The target is the sporulation inhibitor of replication protein SirA from Alkalibacillus.

Target sequence: MYQYSLYFFKPTYAIHFYYKVDVLYRFLDQYRKGKYTDDTTQRQVSFVLEYVILNDVYEHLTSQKFSHKLDVKAENNELIIKSDSLDMKAVRNGYAIDVYANSLIDADQLFFQYIKEFHPYVFVVNFDSRECGWILPLAKKANYHI

Starting antibody Fv, numbered sequentially along each chain: VH: EVKLEESGGGLVQPGGSMKLSCAASGFLKALAVVDWVRQSPEKGLEWVAEIINLGSATAIHYAESVKGRFTVSRDDSKSSVYLQMNSLRAEDTGIYYCSGDLFEYWGQGTLVTVSA VL: QVVLTQSPGIMSASPGEKVTITCSASSSSFPMYWFQQKPGTSPKLWIYSISKLASGVPARFRGSGSGTSYSLTISRMEAEDAATYYCQQLYRNTVTFGGGTKLEIK

Folding the sequences together gives this model.
């Protein structure tokens, strides 16, 4: 069982820090460990990250576009996501959505491929392996229009 | 509300040195990014340098035109960011702004004149 | 380095006219930002991430574009819109501004 933490960056910070992944990793690792407990540090987190409501993710995943591909249940502030024999769980944890899956491939097929259409600036961290990265390449973000 | 105030500008000869200060109203630790931007009639707005403090991570970047001559630094205990300018040239003349939170907040600017 | 070319350098518009200011990047570029500056004041972030309006910016302003070509549009010119507008690009470890467009009211 692997845990992947997803963070949703405000556009300007995502664009500016896109190539500074080591800076982002250290920041997020210190935040999740509770090292940013003072009011000033908590303000910095709120400048950088968007707070994502799990119900908005649920509505996205259960939309007509995806409903034939995924079986999604929302229970007790968790999303249970299934397709064929694959399953995973997503849980909100502060500014993160924590994904629990049996492999990176499962997390990608059941969640990341759909989340990239939910938000253009999603940063994924596996803190156990110290790996991180953006779901979408910057070139696609540069051509994005609302 | 974040407020930024620049100081330290004035007249200086070519080849001289000058240090600019940007005072934040007690909110510097919350500003992950502070930039220096200058303005002249000839070039308009020109980015100069950036200091990043995101959590405990620090990074510093310079425009090619000032690299090796200018140094940016940050002192959280004084709620201030500094721009040390050495080997000044006539083309460095302009109004120098500090800007915070990726250009959301701007000071009033301080004038630097490099002239014989 | 990326060069941003704004057009026109100076223009005038009557109240109620549609205004369009363009910004071209010398190479494939990242999302464009726009700043408004009035004489004797500091620049203000006006449009961010191509098309999003900064807080307090009137709805008559619109940002658009992709690739190397971007525009700031005012649907109906008002006297308070007279200012200099700068485009800007944030890319990796550098920031670049355009040369500016001075917009005057007739």
């Amino acid at each position: 069982m692997y845990q992947y933490s997803l963070y949703f960056f405000k556009p300007t910070y995502a664009i500016h820090f896109y190539y500074k992944v080591d800076v982002l990793y250290r920041f997020l690792d210190q935040y999740r460990k509770g090292k940013y407990t003072d009011d000033t540090t908590q303000r910095q987190v709120s400048f950088v990250l968007e707070y994502v409501i799990l119900n908005d993710v649920y509505e996205h995943l259960t939309s007509q576009k995806f409903s034939h591909k995924l079986d999604v249940k929302a229970e007790n502030n968790e999303l249970i996501i299934k397709s064929d024999s694959l399953d995973m769980k997503a849980v909100r944890n502060g500014y993160a959505i924590d994904v629990y899956a049996n492999s990176l491939i499962d997390a990608d097929q059941l969640f990341f491929q759909y989340i990239k259409e939910f938000h253009p600036y999603v940063f994924v961290v596996n803190f156990d392996s110290r790996e991180c990265g953006w779901i979408l390449p910057l070139a696609k973000k540069a051509n994005y229009h609302i | 509300e974040v407020k930024l105030e620049e100081s330290g500008g004035g007249l200086v000869q070519p080849g001289g040195s000058m240090k600019l200060s940007c005072a934040a109203s007690g909110f510097l630790k919350a500003l992950a990014v502070v930039d220096w931007v200058r303005q002249s009639p000839e070039k308009g707005l020109e980015w100069v340098a950036e200091i990043i403090n995101l959590g405990s991570a620090t990074a510093i970047h310079y425009a090619e035109s000032v690299k090796g001559r200018f140094t940016v630094s940050r002192d959280d205990s004084k709620s201030s960011v500094y721009l040390q300018m050495n080997s000044l040239r006539a083309e460095d003349t302009g109004i120098y702004y500090c800007s915070g939170d990726l250009f959301e907040y701007w000071g009033q600017g301080t004038l630097v004149t490099v002239s014989a | 380095q990326v060069v941003l070319t704004q057009s026109p350098g100076i223009m005038s518009a009557s109240p109620g006219e549609k205004v369009t200011i363009t910004c071209s990047a010398s190479s494939s570029s990242f999302p464009m930002y726009w700043f408004q500056q009035k004489p004797g004041t500091s620049p203000k972030l006006w449009i961010y991430s191509i098309s999003k309006l900064a807080s307090g910016v009137p709805a008559r302003f619109r940002g658009s574009g992709s690739g190397t070509s971007y525009s700031l549009t005012i649907s109906r010119m008002e006297a308070e819109d007279a200012a200099t507008y700068y485009c800007q690009q944030l890319y990796r470890n550098t920031v670049t501004f355009g040369g500016g467009t001075k917009l005057e009211i007739k």

All structures and binding effects described here are computational predictions, not laboratory measurements.

Would changing heavy-chain lysine 29 to serine, isoleucine 52 to lysine and leucine 54 to isoleucine be a step backward? Yes, predicted binding worsens greatly. Originally, Lys29 in CDR-H1 meets the target's Thr40 and Gln44. In CDR-H2, Ile52 rests against target Phe17 and Lys20, and Leu54 against Phe17, Val23, Phe27 and Gln44. The variant has no reliable pose. Charge repulsion near Lys20 or a poorer fit at 54 could contribute, but neither is isolated.

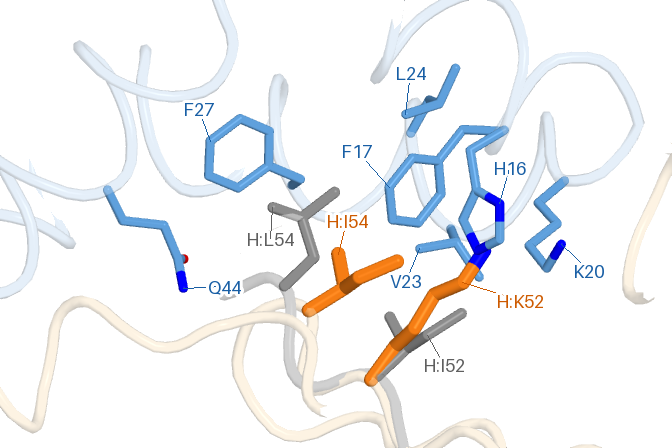
Heavy-chain leucine 54 to isoleucine and isoleucine 52 to lysine, overlaid on the earlier pose, with old side chains gray, new ones orange and target residues, including Phe17, Lys20 and Phe27, blue. Dashes in these pictures mark polar contacts in a single prediction; the discussion ignores those that don't recur across predictions.

Is predicted binding preserved, improved or reduced following heavy-chain lysine 29 to tyrosine? Preserved. The tyrosine finds no lasting partner, giving up the contact with target Thr40 and the backbone hydrogen bond to Gln44. Elsewhere, bonds to target Gln30 and Thr12 disappear while one to Arg26 forms. Lysine's contacts here appear dispensable.

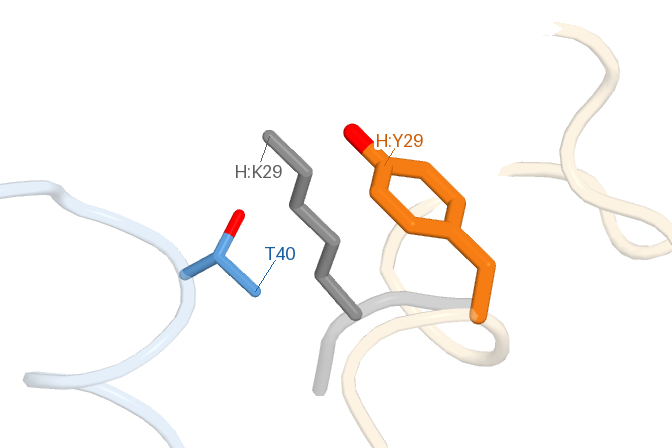
Heavy-chain lysine 29 to tyrosine near target Thr40, with the old binder overlaid on the new pose.

Is light-chain leucine 90 to lysine predicted to be affinity-enhancing, affinity-reducing or affinity-neutral? Affinity-neutral. This CDR-L3 leucine only grazes the target's Thr12, Ile15 and His16, whereas lysine lies against His16. Its long hydrocarbon stem can plausibly stand in for leucine at such a loose contact.

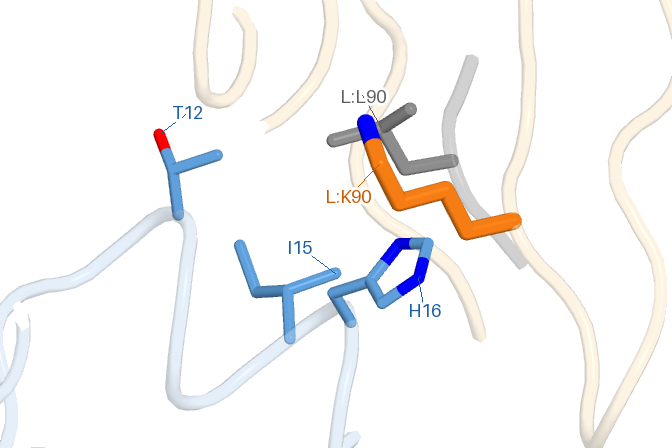
Light-chain leucine 90 to lysine beside target Thr12, Ile15 and His16.

How does heavy-chain leucine 54 to arginine affect computed affinity? Affinity decreases sharply. Leucine nestles among the target's Phe17, Val23 and Phe27, and with arginine no dependable pose emerges. A long, charged side chain is probably a poor occupant of this hydrophobic patch, where it would have to shed water.

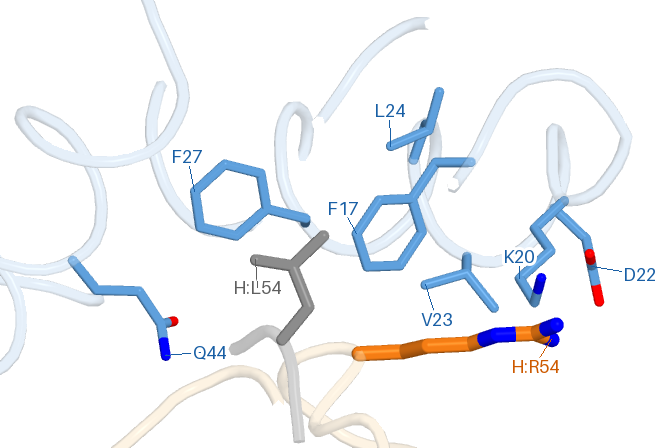
Heavy-chain leucine 54 to arginine, overlaid on the earlier pose near target Phe17, Val23 and Phe27.

Does heavy-chain alanine 57 to glycine improve complementarity with the target? No, predicted binding is essentially unchanged. Removing this CDR-H2 methyl group ends a contact with target Val23, and light-chain Arg92 loses its backbone hydrogen bond to target Lys20. Neither seems to matter much here.

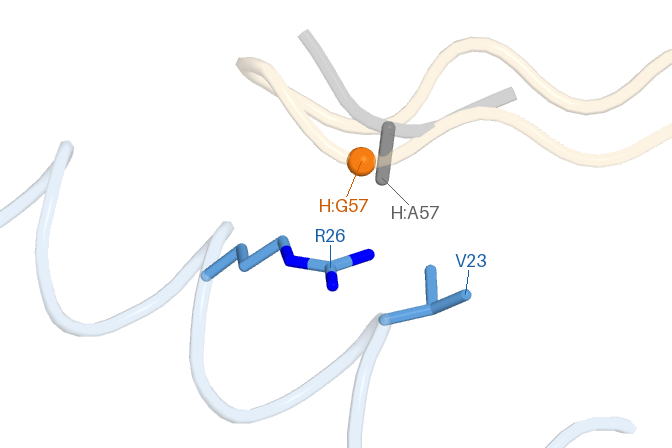
Heavy-chain alanine 57 to glycine near target Val23 and Arg26.

Would heavy-chain leucine 54 to aspartate, with light-chain serine 51 to isoleucine and arginine 92 to methionine, set the binder back? Yes, modelled binding is far weaker. Ser51 in CDR-L2 had no stable contact, while Arg92 in CDR-L3 met the target's Tyr19 and Lys20. The variant cannot be placed with confidence. Another charge in Leu54's hydrophobic patch is a likely cause, though the light-chain substitutions may contribute.

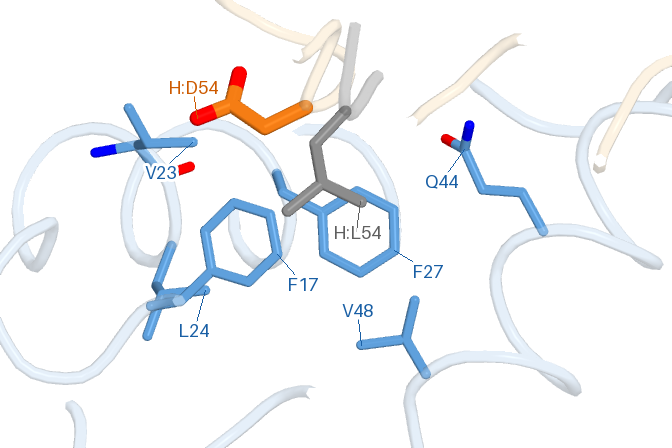
Heavy-chain leucine 54 to aspartate, overlaid on the earlier pose near target Phe17, Val23 and Phe27.

Is predicted binding preserved, improved or reduced after heavy-chain valine 33 to isoleucine and aspartate 101 to glycine, plus light-chain arginine 92 to glutamate? Reduced. Ile33 in CDR-H1 extends from target Phe17 to Tyr13 and His16. In CDR-H3, however, glycine loses aspartate's hydrogen bond to target Tyr13 and its packing against Phe47. Glu92 retains target Tyr19 but drops the backbone bond to Lys20. The losses may outweigh the extra packing.

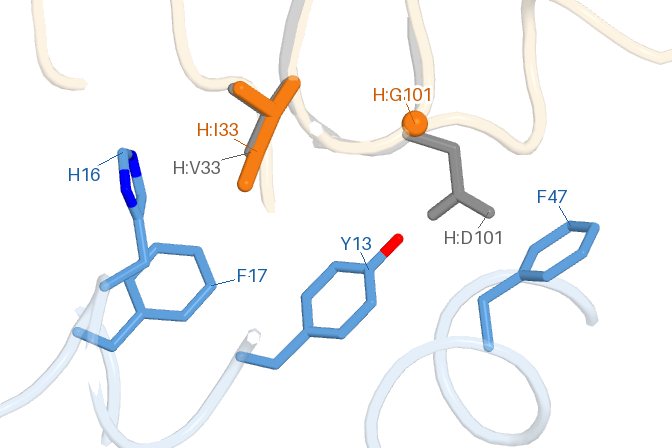
Heavy-chain valine 33 to isoleucine and aspartate 101 to glycine, with target Tyr13, His16, Phe17 and Phe47.

Is heavy-chain threonine 58 to lysine expected to enhance affinity, reduce it or be neutral? It is affinity-enhancing in the prediction, and this variant becomes the best design so far. The CDR-H2 threonine had no consistent contact, whereas Lys58 makes a backbone hydrogen bond to target Arg26. Neighboring Ala57 gains target Phe27, although bonds from heavy-chain Ser56 to target Gln30 and light-chain Asn93 to target Lys20 are lost. Since the new bond uses the backbone, lysine may act by resettling the loop.

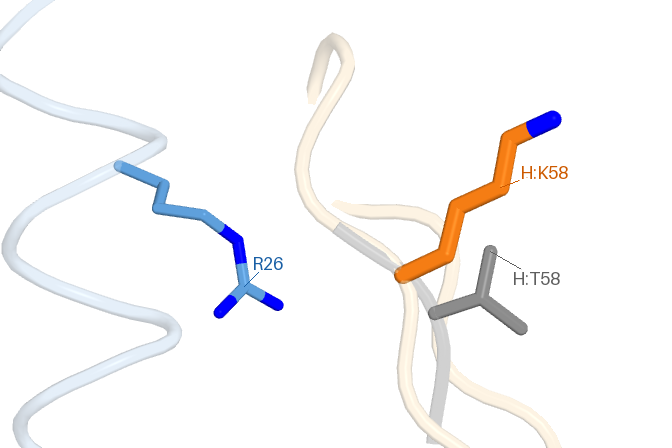
Heavy-chain threonine 58 to lysine beside target Arg26.

With Lys58 carried forward, what effect does heavy-chain aspartate 101 to arginine have on predicted affinity? Affinity decreases. Arginine leans on the target's Phe47 but gives up the hydrogen bond to Tyr13. A short carboxylate is a good acceptor for a tyrosine hydroxyl, a role that arginine cannot fill.

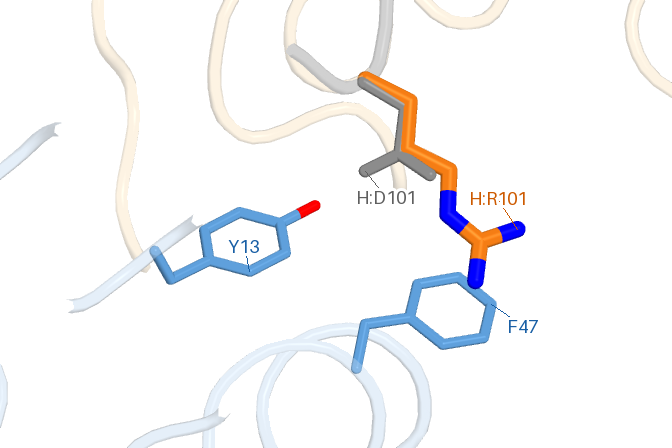
Heavy-chain aspartate 101 to arginine with target Tyr13 and Phe47.

Do heavy-chain glycine 55 to arginine and alanine 59 to threonine, with light-chain serine 29 to asparagine, improve complementarity? No, predicted binding worsens greatly. Arg55 keeps glycine's backbone bond to target Gln44, and adds packing against Tyr36 and a salt bridge to Asp38. Positions 59 and 29 contribute little contact before or after. Meanwhile, heavy-chain Leu54 loses target Val23, and Ala57 and Lys58 lose Arg26, suggesting that the added bulk displaces CDR-H2.

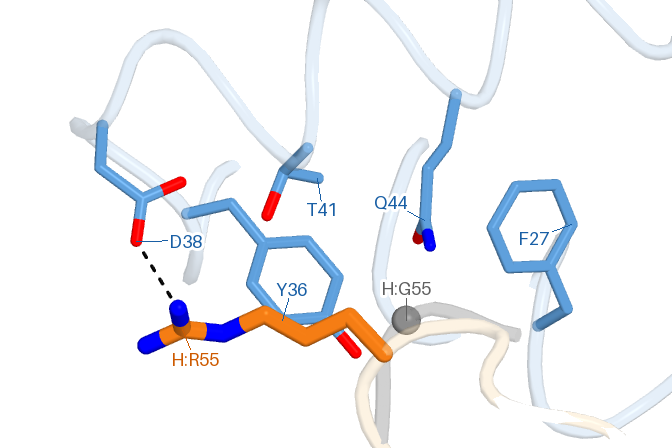
Heavy-chain glycine 55 to arginine near target Tyr36, Asp38 and Gln44.

Would heavy-chain phenylalanine 27 to leucine, leucine 31 to phenylalanine and aspartate 101 to tyrosine be a step backward? Yes, a large one in the prediction. In CDR-H1, position 27 keeps target Arg43, and position 31 moves from brushing Gln44 to packing against Phe47. Tyr101 contacts target Tyr13 and Phe47 and bonds to the latter's backbone, but the hydrogen bond to Tyr13 is gone. That loss may contribute, although the contacts do not explain so large a drop.

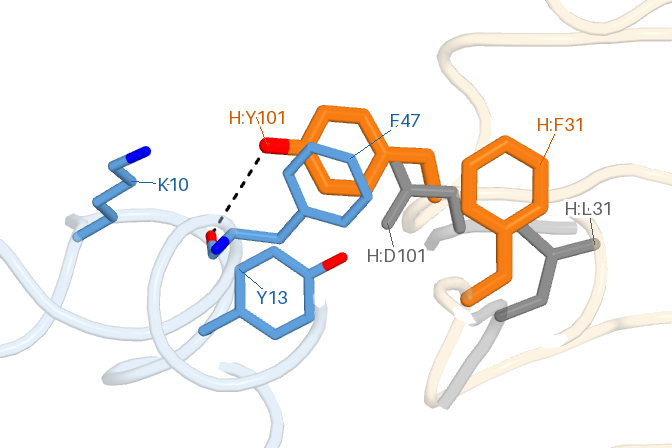
Heavy-chain aspartate 101 to tyrosine and leucine 31 to phenylalanine near target Tyr13 and Phe47.

Is computed binding preserved, improved or reduced following heavy-chain leucine 54 to methionine and glycine 55 to aspartate, plus light-chain phenylalanine 30 to aspartate? Greatly reduced. Methionine keeps the hydrophobic patch and adds target Val48. Asp55 trades the backbone bond to target Gln44 for contacts with Gln30 and Tyr36, while heavy-chain Ser56 and Lys58 lose backbone bonds. In CDR-L1, Asp30 largely abandons phenylalanine's packing against target Tyr19 and Leu138. Both a disturbed loop and a missing aromatic ring could be responsible.

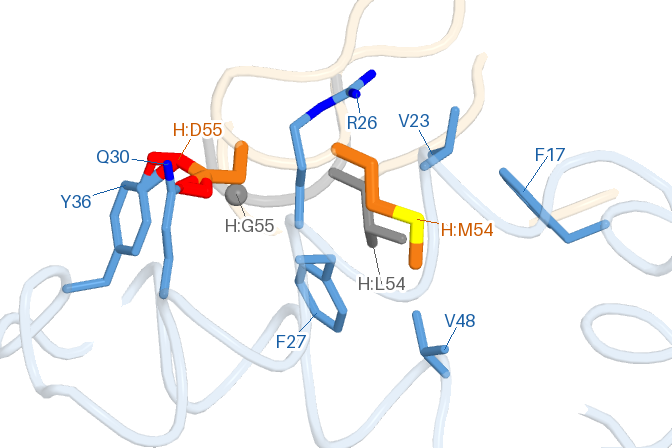
Heavy-chain leucine 54 to methionine and glycine 55 to aspartate, with target Phe17, Phe27, Gln30 and Tyr36.

In the predictions, is heavy-chain lysine 29 to phenylalanine, with light-chain leucine 90 to asparagine and arginine 92 to glycine, affinity-enhancing, affinity-reducing or affinity-neutral? Affinity-reducing. Phe29 exchanges target Thr40 and Gln44 for Phe47. Asn90 adds hydrogen bonds to target His16 and Lys20, while Gly92 keeps the backbone bond to Lys20 but loses Tyr19. Heavy-chain Leu54 also slips off target Val23. The new polar bonds may not repay the lost packing.

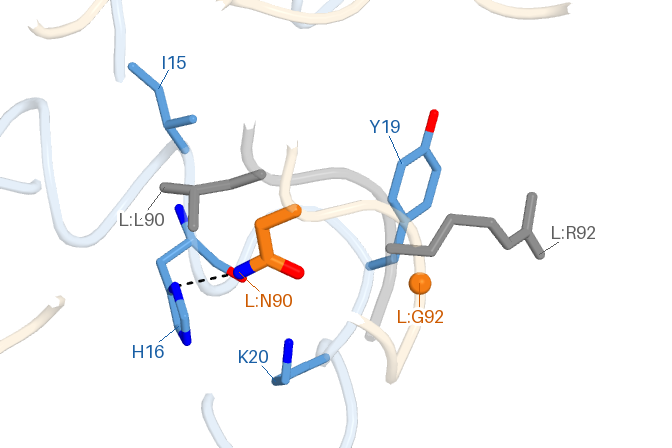
Light-chain leucine 90 to asparagine and arginine 92 to glycine, with target His16, Tyr19 and Lys20.

How does light-chain tyrosine 48 to phenylalanine affect modelled affinity? Affinity decreases. This framework tyrosine only skims the target's Thr12, and phenylalanine, which lacks the hydroxyl, skims Pro11 and Thr12. These faint contacts do not account for the decline.

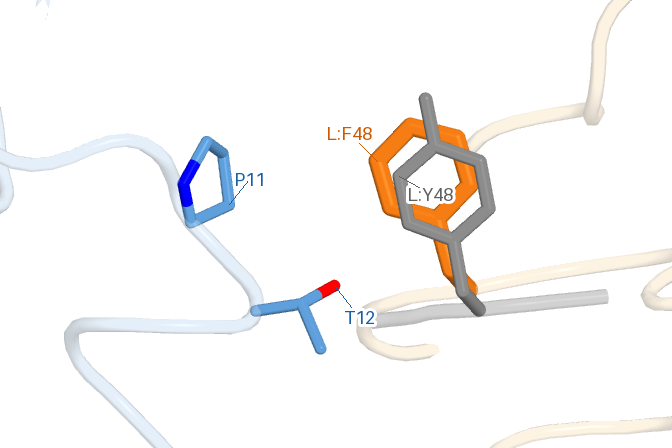
Light-chain tyrosine 48 to phenylalanine near target Pro11 and Thr12.

Does heavy-chain glycine 55 to alanine improve the fit to the target? No, predicted binding worsens. Alanine keeps the backbone bond to target Gln44 and adds packing against Phe27 and Tyr36, while heavy-chain Ser56 regains a bond to target Gln30. Yet Lys58 loses its bond to target Arg26, as it does with arginine or aspartate at 55. The loop may depend on glycine's small size and backbone freedom.

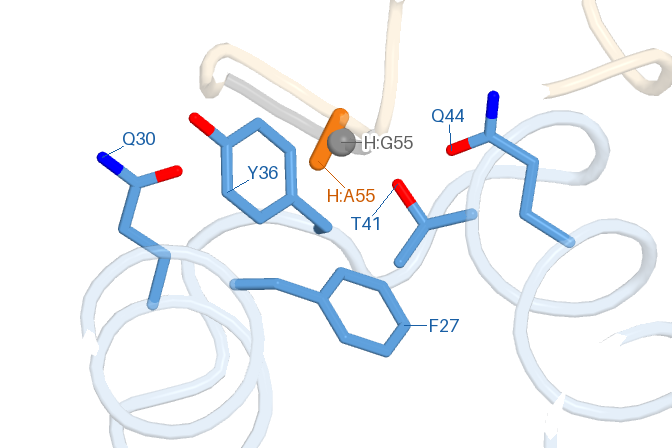
Heavy-chain glycine 55 to alanine near target Phe27, Tyr36 and Gln44.

Would heavy-chain isoleucine 52 to glutamate, with light-chain tyrosine 33 to phenylalanine and asparagine 93 to aspartate, be a step backward? No, it is a predicted step forward, and all three substitutions join the best design so far. Glu52 retains target Phe17, hydrogen-bonds to His16 and turns simple packing against Lys20 into a salt bridge. Asp93 in CDR-L3 pairs with the same lysine, which asparagine hardly reached. Phe33 in CDR-L1 keeps tyrosine's contacts with target Thr12 and Ile15, and packing around target Arg43 and Phe47 rearranges. Charge pairing plausibly drives the gain, but no substitution is isolated.

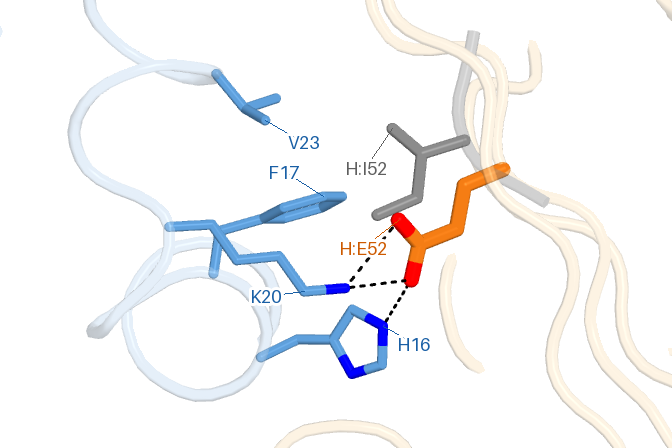
Heavy-chain isoleucine 52 to glutamate with target His16, Phe17 and Lys20.

Is predicted binding preserved, improved or reduced after heavy-chain alanine 32 to isoleucine, valine 33 to isoleucine and leucine 102 to proline? Reduced. Both CDR-H1 isoleucines broaden their contacts, Ile32 covering target Tyr13, Phe17, Gln44 and Val48, and Ile33 adding Tyr13 and His16. In CDR-H3, proline keeps target Thr12 but loses Tyr13 and His16, and heavy-chain Lys29 loses its backbone bond to target Gln44. Crowding or proline's rigid backbone could be at fault.

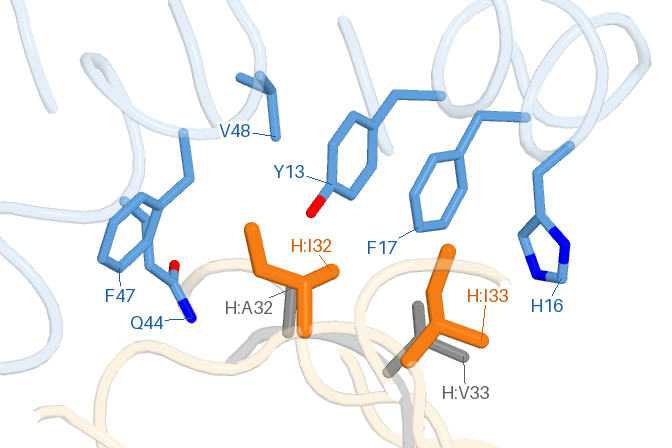
Heavy-chain alanine 32 to isoleucine and valine 33 to isoleucine, with target Tyr13, His16, Phe17 and Val48.

The best design overall carries heavy-chain Glu52 and Lys58 with light-chain Phe33 and Asp93. It has a confidently modelled interface and is predicted to bind far better than the starting antibody.

Final sequence: VH: EVKLEESGGGLVQPGGSMKLSCAASGFLKALAVVDWVRQSPEKGLEWVAEIENLGSAKAIHYAESVKGRFTVSRDDSKSSVYLQMNSLRAEDTGIYYCSGDLFEYWGQGTLVTVSA VL: QVVLTQSPGIMSASPGEKVTITCSASSSSFPMFWFQQKPGTSPKLWIYSISKLASGVPARFRGSGSGTSYSLTISRMEAEDAATYYCQQLYRDTVTFGGGTKLEIK

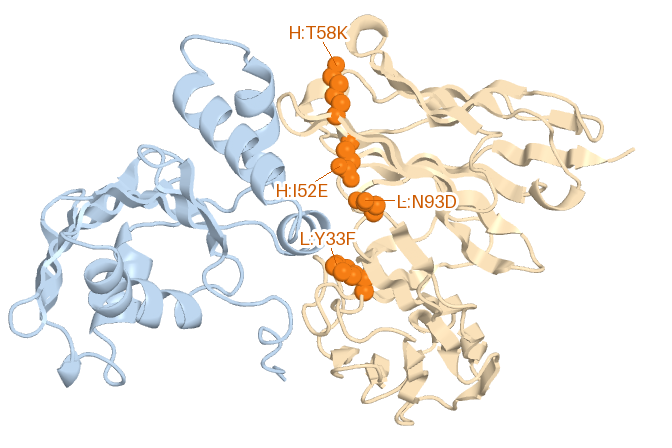
The final complex, with the target pale blue, the binder pale orange and side chains that differ from the start as orange spheres.

For this target, the predictions favor a hydrophobic anchor, heavy-chain Leu54, against target Phe17, Val23 and Phe27, followed by glycine at 55, whose backbone bonds to target Gln44. They favor acidic side chains at heavy-chain 52 and light-chain 93 around target Lys20, and heavy-chain Asp101 as a hydrogen-bond partner for target Tyr13. Lysine is preferred over threonine at heavy-chain 58, although its bond to target Arg26 does not persist in the final model. Heavy-chain Leu102 and light-chain Phe30 supply nonpolar packing that seems worth keeping, on evidence from combined substitutions only. Heavy-chain 29 and 57 and light-chain 90 each tolerate a change.

The predictions argue against a charge at heavy-chain 54, any side chain at 55, giving up Asp101's hydrogen bond, and removing the hydroxyl of light-chain Tyr48. Extra contacts alone are a poor guide, since several variants gain them and are still predicted to bind less well.